# Editing an antibody against ribosomal protein uL29

Our target is large ribosomal subunit protein uL29 from Parachlamydiaceae: MYKAKDLRDQSLEELEATYDESCRKLFELQNEFRSQKKRENPHEIKHARKDIARLLTVITEKRRGNQNQTNRG

We start from this antibody Fv, with its heavy and light chains each numbered sequentially: VH: EVKLVESGGGLVQPGGSRKLSCAASGFTFSLFWMAWVRQAPGKGPEWVAFISTSGKTKYYADTVTGRFTISRENAKNTLYLEMSSLRSEDTAMYYCARVNLGLPDSIPMAYWGQGTSVTVSS VL: DVVMTQTPLSLPVSLGDQASISCRSSQSLVLSENISLLHWYLQKPGQSPKLLIYKASNRFSGVPDRFSGSGSGTDFTLKISRVEAEDLGVYFCSQDLMTPYTFGGGTKLEIK

A model of the two together, with the target as the first chain:
Amino acid sequence: MYKAKDLRDQSLEELEATYDESCRKLFELQNEFRSQKKRENPHEIKHARKDIARLLTVITEKRRGNQNQTNRG
Amino acid sequence: EVKLVESGGGLVQPGGSRKLSCAASGFTFSLFWMAWVRQAPGKGPEWVAFISTSGKTKYYADTVTGRFTISRENAKNTLYLEMSSLRSEDTAMYYCARVNLGLPDSIPMAYWGQGTSVTVSS
Amino acid sequence: DVVMTQTPLSLPVSLGDQASISCRSSQSLVLSENISLLHWYLQKPGQSPKLLIYKASNRFSGVPDRFSGSGSGTDFTLKISRVEAEDLGVYFCSQDLMTPYTFGGGTKLEIK
């Protein structure tokens, strides 16, 4: 689970790489969910989606901040 | 406005090859997984392939594994599908679609292109 | 793979009728309490599928309120309270809980 404070300290490039990896992990959970014979684990999928949403929020904030810096220059 | 435009379809002989393209605009392409979905005449849609935001992860339906390759160029906002060893059952309309994987309140594949037709016929 | 079964395959109606379309999945589509990852699309001739309803009961942007979705788990229903000419076409249900994501075979809504 990612904390917003820790995410905001990372560069946009680092955040986008983490976002890509987190989305990959969610997709693998969906594949495991399909392939698991005895268990459905929808709570793990929901948790993973929350982490990804937090990453996207911080990425969006940084993209807007970068645009504001360019405009002020 | 999200916009997806496929191209590259046409008539192909069995065993042939074809490369489809999908031009994307109106959103940050590099933040979304993308998919190819096909629809044979009179049938429901069938998922073909998914590709991750970076292009490092690719998934294929069993019906196309080993014959189709999904790829993307984020700098050009373009998604691709390379098809080889084509068969008559690959005849379909091919759509690209934006995938909202990983968003908690995500809307599913809401944005599809208009499609490009591939007909495999001798 | 999760099999999505739609009934009826063809639904002839008169304009102004109420219409009801059923979708059944071979496995539960519950993601979490009260959330099922079942979606409805309308495809008009010559067009791509257009999203109508997502997560069983939520209307997508711009979709008229005469469309409503209900159901949970494995059994789902799409209702149209008063069919208009623009509603004619083929309706598909789909799921995106489990890969591969799958679609139903379609229900054609047509004038009788």

All the structures and outcomes here are computed rather than measured, so real binding may differ.

## Heavy P104D

We begin in CDR-H3, where heavy P104 rests against target A53, and swap the proline for aspartate. The variant ranks higher than the starting design and becomes our reference, the design we edit and compare against.

The aspartate has no lasting contact with the target. Elsewhere, though, light L97 now meets target I45 and light Y101 meets target Q30. Perhaps removing the rigid proline lets the loop relax and the light chain settle closer.

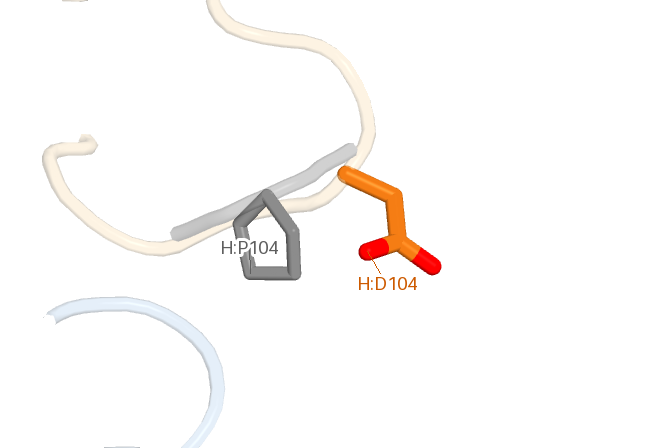
Heavy P104D, with the old binder laid onto the new pose, the old side chain gray and the new one orange; target residues, otherwise blue, are too distant to draw. Throughout, dashed lines are the polar contacts of just the one model drawn; the text goes by what most predictions agree on, which may be fewer bonds.

## Light L31F

In CDR-L1, light L31 lies against target I45, K46 and R49. What happens with phenylalanine there? The variant is predicted to bind worse, so we keep leucine.

The ring reaches the same residues, and light T99 gains a hydrogen bond to target N31. But light S32 leaves target K46, and light L97 loses both target I45 and its backbone hydrogen bond to target Q30. The extra bulk seems to displace its neighbors.

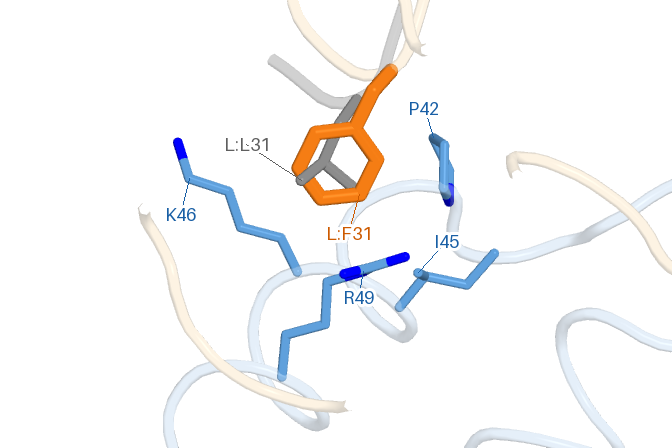
Light L31F beside target P42, I45, K46 and R49.

## Heavy Y59D

Heavy Y59, in CDR-H2, leans on target F27, and we replace it with aspartate. This edit is predicted to weaken binding greatly, and we drop it.

The aspartate still touches target F27, yet heavy T53 loses its contact with target Y19 and its backbone hydrogen bond to target D20. Light T99 also loses its bond to the backbone of target N31. One plausible cause is repulsion between the new negative charge and nearby target E28.

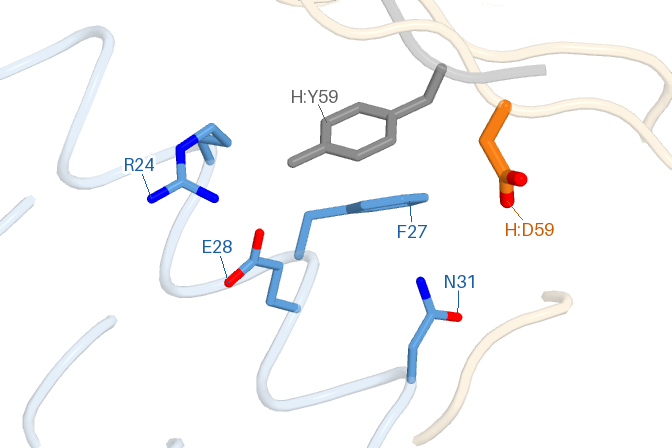
Heavy Y59D with target R24, F27, E28 and N31.

## Heavy L31F

Now we put phenylalanine at heavy L31, a CDR-H1 residue touching target I59 and R63. The edit is predicted to boost binding, and this variant becomes the reference.

The ring contacts only target R63. A flat aromatic face can pair favorably with arginine's charged group, which may be worth more than the lost contact with target I59.

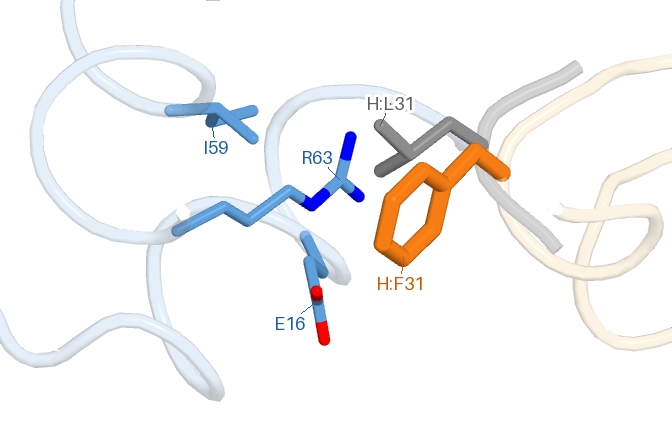
Heavy L31F near target E16, I59 and R63.

## Light S32T

Light S32 sits against target K46 in CDR-L1. Threonine keeps its hydroxyl and adds a methyl group. The variant ranks far lower, and serine stays.

The prediction no longer places the antibody on the target with confidence, so we have no contacts to read. There may be too little room for a branched side chain.

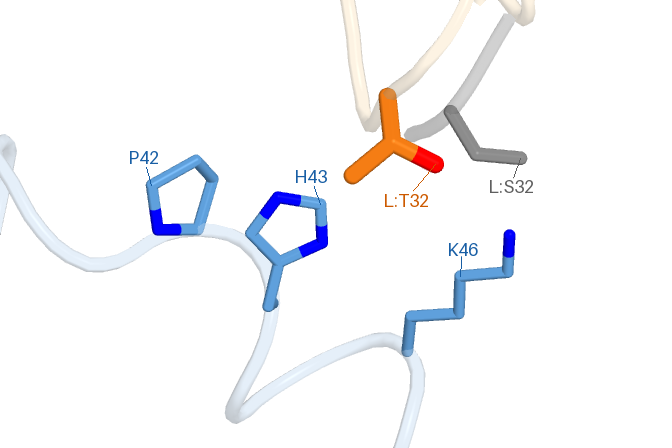
Light S32T alongside target P42, H43 and K46.

## Heavy Y59T

We return to heavy Y59, which in the current reference touches target F27 and hydrogen-bonds to the backbone of target R24. This time it becomes threonine. The variant is predicted to bind better, and we carry it forward as the reference.

Threonine makes no persistent contact itself, but heavy W33 gains one with target R24. A smaller residue may let that tryptophan approach more closely. Since the tyrosine is dispensable, aspartate's trouble here probably comes from its charge.

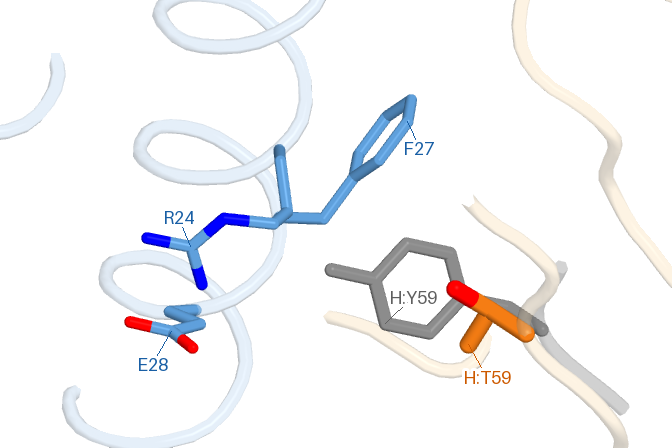
Heavy Y59T with target R24, F27 and E28.

## Light D96E

In CDR-L3, light D96 hydrogen-bonds through its backbone to target Q30. Glutamate carries the same charge on a side chain one carbon longer. The edit is predicted to diminish binding sharply, so we set it aside.

No reliable arrangement of the complex emerges. Possibly the shorter aspartate helps shape the loop that presents this backbone to the target.

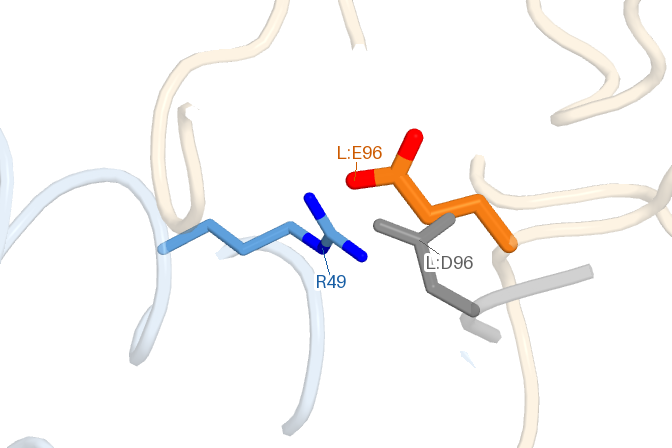
Light D96E shown with target R49.

## Light L31Y

Next, tyrosine replaces light L31, the leucine against target I45, K46 and R49. This variant ranks far below the reference, which stands.

Its position on the target is too uncertain to interpret. Both aromatic residues tried here do worse than leucine, suggesting a site suited to a smaller, aliphatic side chain. Tyrosine's hydroxyl may add to the crowding.

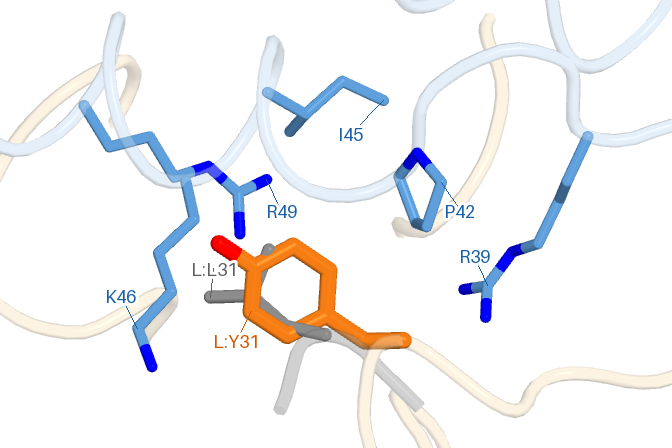
Light L31Y among target R39, P42, I45, K46 and R49.

## Heavy N100D

Heavy N100, in CDR-H3, has no consistent contact with the target. Aspartate nearly matches its shape but adds a negative charge. The variant is predicted to bind much worse, and we retain asparagine.

The new residue also stays off the target, while neighboring heavy L101 loses its backbone hydrogen bond to target Y19. Light K55 is no longer close to the like-charged target R49, but any relief is evidently insufficient. The asparagine may support the loop from within.

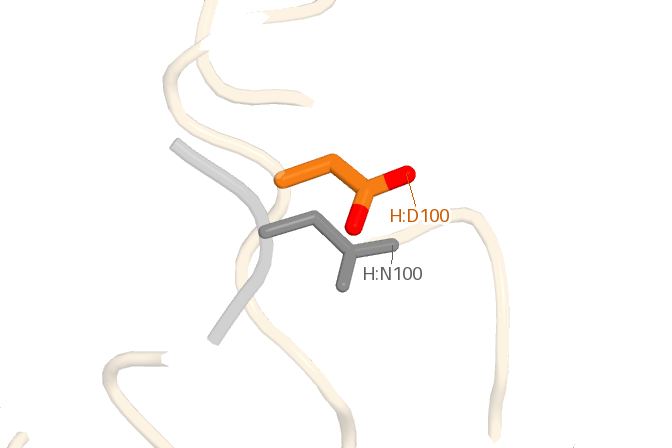
Heavy N100D, with no target residue near enough to draw.

## Heavy F31L

Here we take heavy F31, which lies against target R63, back to its original leucine. The reversal is predicted to weaken binding greatly, so phenylalanine remains.

Leucine touches target E16, Y19, L56 and I59 and makes a backbone hydrogen bond to target Y19. Meanwhile, heavy W33 and S52 lose their hold on target D20, including the tryptophan's hydrogen bond. Broader contact at one position appears to cost more valuable interactions nearby.

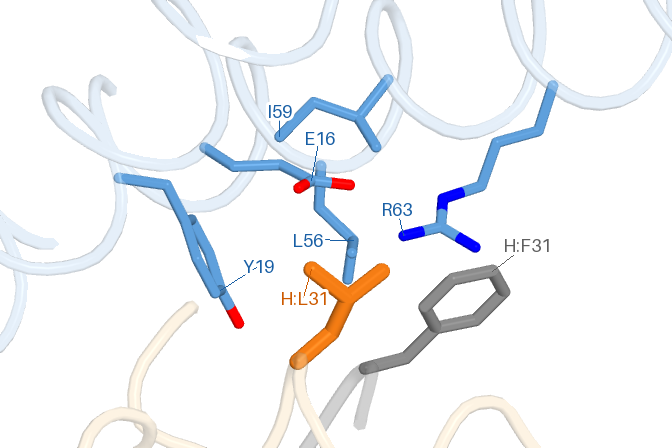
Heavy F31L with target E16, Y19, L56, I59 and R63.

## Heavy D104P

Heavy D104 has no stable partner on the target, and we restore the starting proline. The variant ranks much lower, and we keep aspartate.

The complex now lacks a dependable predicted structure. This fits the idea that the position acts through the shape of CDR-H3, although we cannot separate the benefit of having aspartate from that of lacking proline.

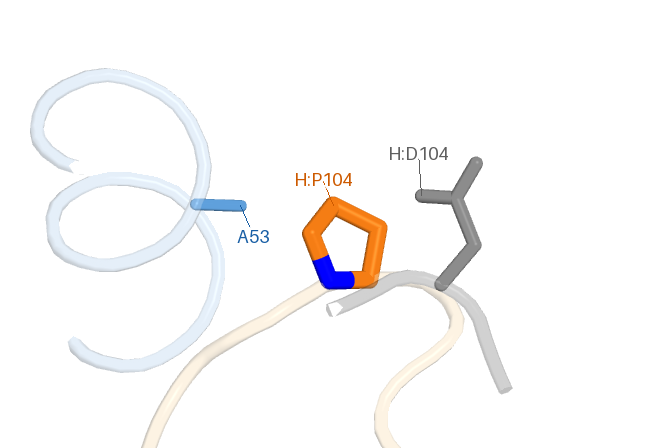
Heavy D104P near target A53, with the variant laid onto the earlier design's pose.

## Heavy L103I

Next door, heavy L103 meets target L56. Isoleucine is equally large but branches closer to the backbone. This edit is predicted to diminish binding substantially and is not kept.

The contact with target L56 survives. However, heavy W33 parts from target R24, heavy L101 loses its backbone hydrogen bond to target Y19, and light K55 again separates from target R49. The altered branching may shift the loop and its surroundings.

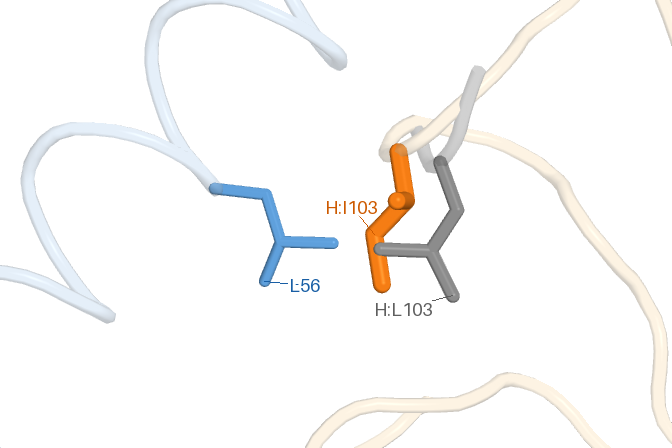
Heavy L103I beside target L56.

## Heavy T53G

Heavy T53, in CDR-H2, touches target Y19 and D20 and hydrogen-bonds to that aspartate through both backbone and side chain. We trim it to glycine. The variant is predicted to bind far worse, leaving the reference unchanged.

There is no trustworthy placement to inspect. Glycine removes the hydroxyl and frees the backbone, and either change could loosen the grip on target D20.

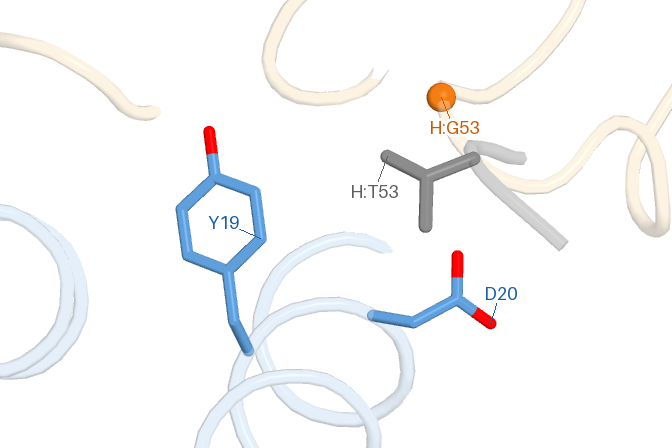
Heavy T53G with target Y19 and D20.

## Light L37F

Light L37, in CDR-L1, contacts target R49, and we exchange it for phenylalanine. The result ranks far lower, so leucine stays.

The prediction cannot settle on how this variant sits, and crowding is only a guess. Still, a nearby arginine is clearly not enough to make an aromatic ring favorable.

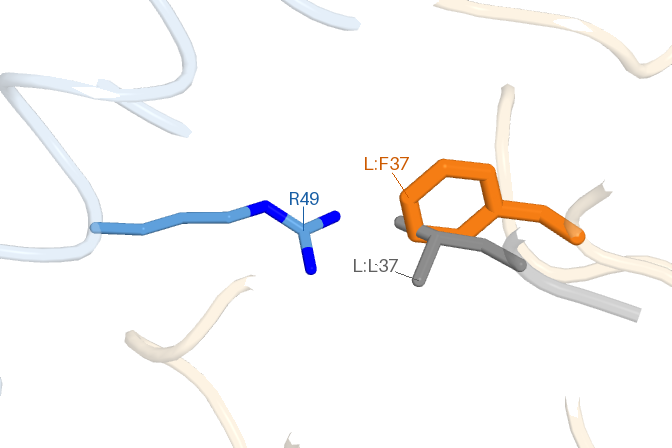
Light L37F next to target R49.

## Heavy T53S

We revisit heavy T53, with its contact to target Y19 and hydrogen bonds to target D20. Serine preserves the hydroxyl and removes only the methyl group. The edit is predicted to weaken binding severely, and we discard it.

As with glycine, the bound arrangement is uncertain. A hydroxyl alone seems insufficient: threonine's methyl may fill space against the target or help aim the hydrogen bond.

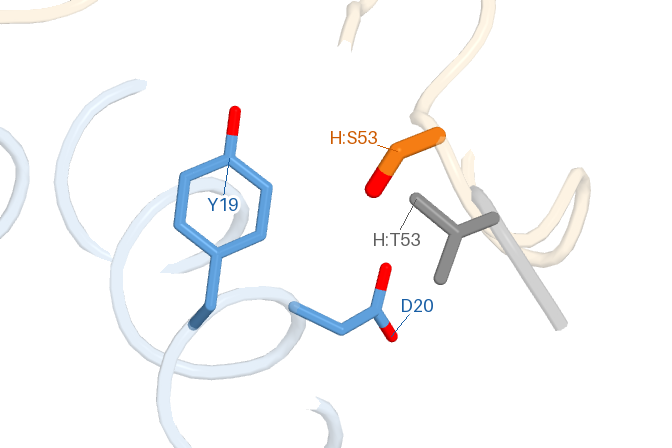
Heavy T53S beside target Y19 and D20.

## Heavy F50Y

Heavy F50, in CDR-H2, meets the ring of target F27. Tyrosine adds a hydroxyl at its tip. This variant is predicted to bind much worse, and the reference holds.

We get no convincing structure of the pair. A reasonable inference is that this hydrophobic patch offers the hydroxyl neither room nor a bonding partner.

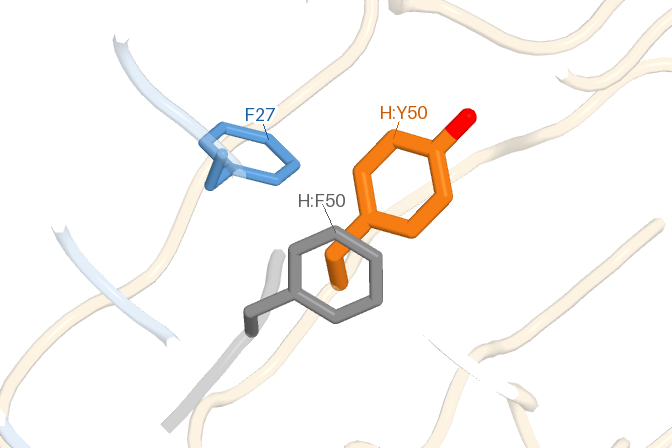
Heavy F50Y with target F27.

## Light L97F

Light L97, in CDR-L3, touches target F33 and I45, and its backbone hydrogen-bonds to target Q30. We enlarge it to phenylalanine. The variant ranks far lower, and we keep leucine.

The docking is too doubtful for contacts to explain this. The larger, stiffer ring may not fit while the backbone stays within reach of target Q30.

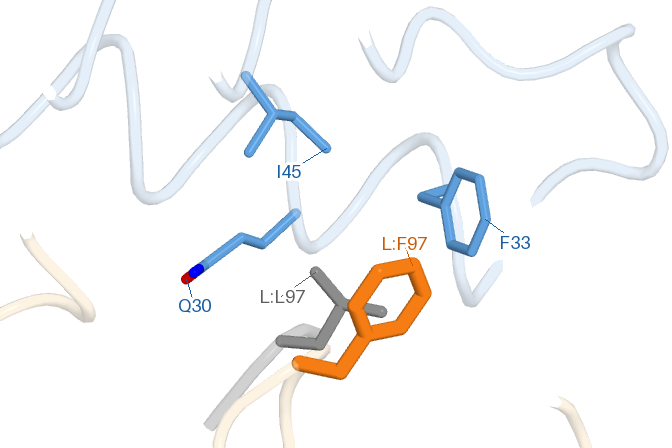
Light L97F among target Q30, F33 and I45.

## Heavy L31F, Y59T and P104D together

The best design carries these three heavy-chain edits and ranks far higher than the start, with a confidently predicted interface.

Here is its sequence: VH: EVKLVESGGGLVQPGGSRKLSCAASGFTFSFFWMAWVRQAPGKGPEWVAFISTSGKTKTYADTVTGRFTISRENAKNTLYLEMSSLRSEDTAMYYCARVNLGLDDSIPMAYWGQGTSVTVSS VL: DVVMTQTPLSLPVSLGDQASISCRSSQSLVLSENISLLHWYLQKPGQSPKLLIYKASNRFSGVPDRFSGSGSGTDFTLKISRVEAEDLGVYFCSQDLMTPYTFGGGTKLEIK

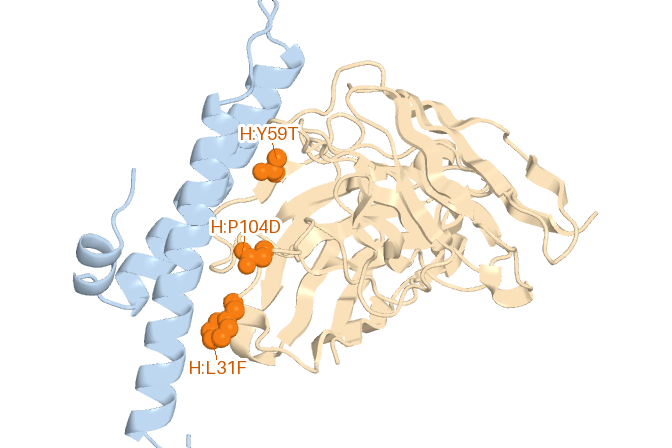
The whole final complex, with the target pale blue, the binder pale orange and the side chains that differ from the start as orange spheres.

So what does this target want? The predictions favor hydrogen bonds around target D20, supplied by heavy W33, T53 and S54, with threonine preferred to serine or glycine at heavy 53. Around target F27, they favor hydrophobic and aromatic side chains, including heavy W33, F50 and L101 and light Y101. The backbone of light D96 and L97 holds target Q30.

Leucine is preferred to the alternatives tried at light 31, 37 and 97, along the target surface spanning F33, I45, K46 and R49, and at heavy 103, against target L56. Phenylalanine is favored at heavy 31, beside target R63. Heavy 59 does best with a small, neutral threonine, and heavy 104 with aspartate in place of proline, though neither steadily touches the target.

The predictions disfavor aromatic rings at those light-chain leucines, aspartate at heavy 59 or 100, and an added hydroxyl at heavy 50. Even one extra carbon at light S32 or D96 carries a large predicted cost, so chemical similarity alone is a poor guide to what this interface tolerates.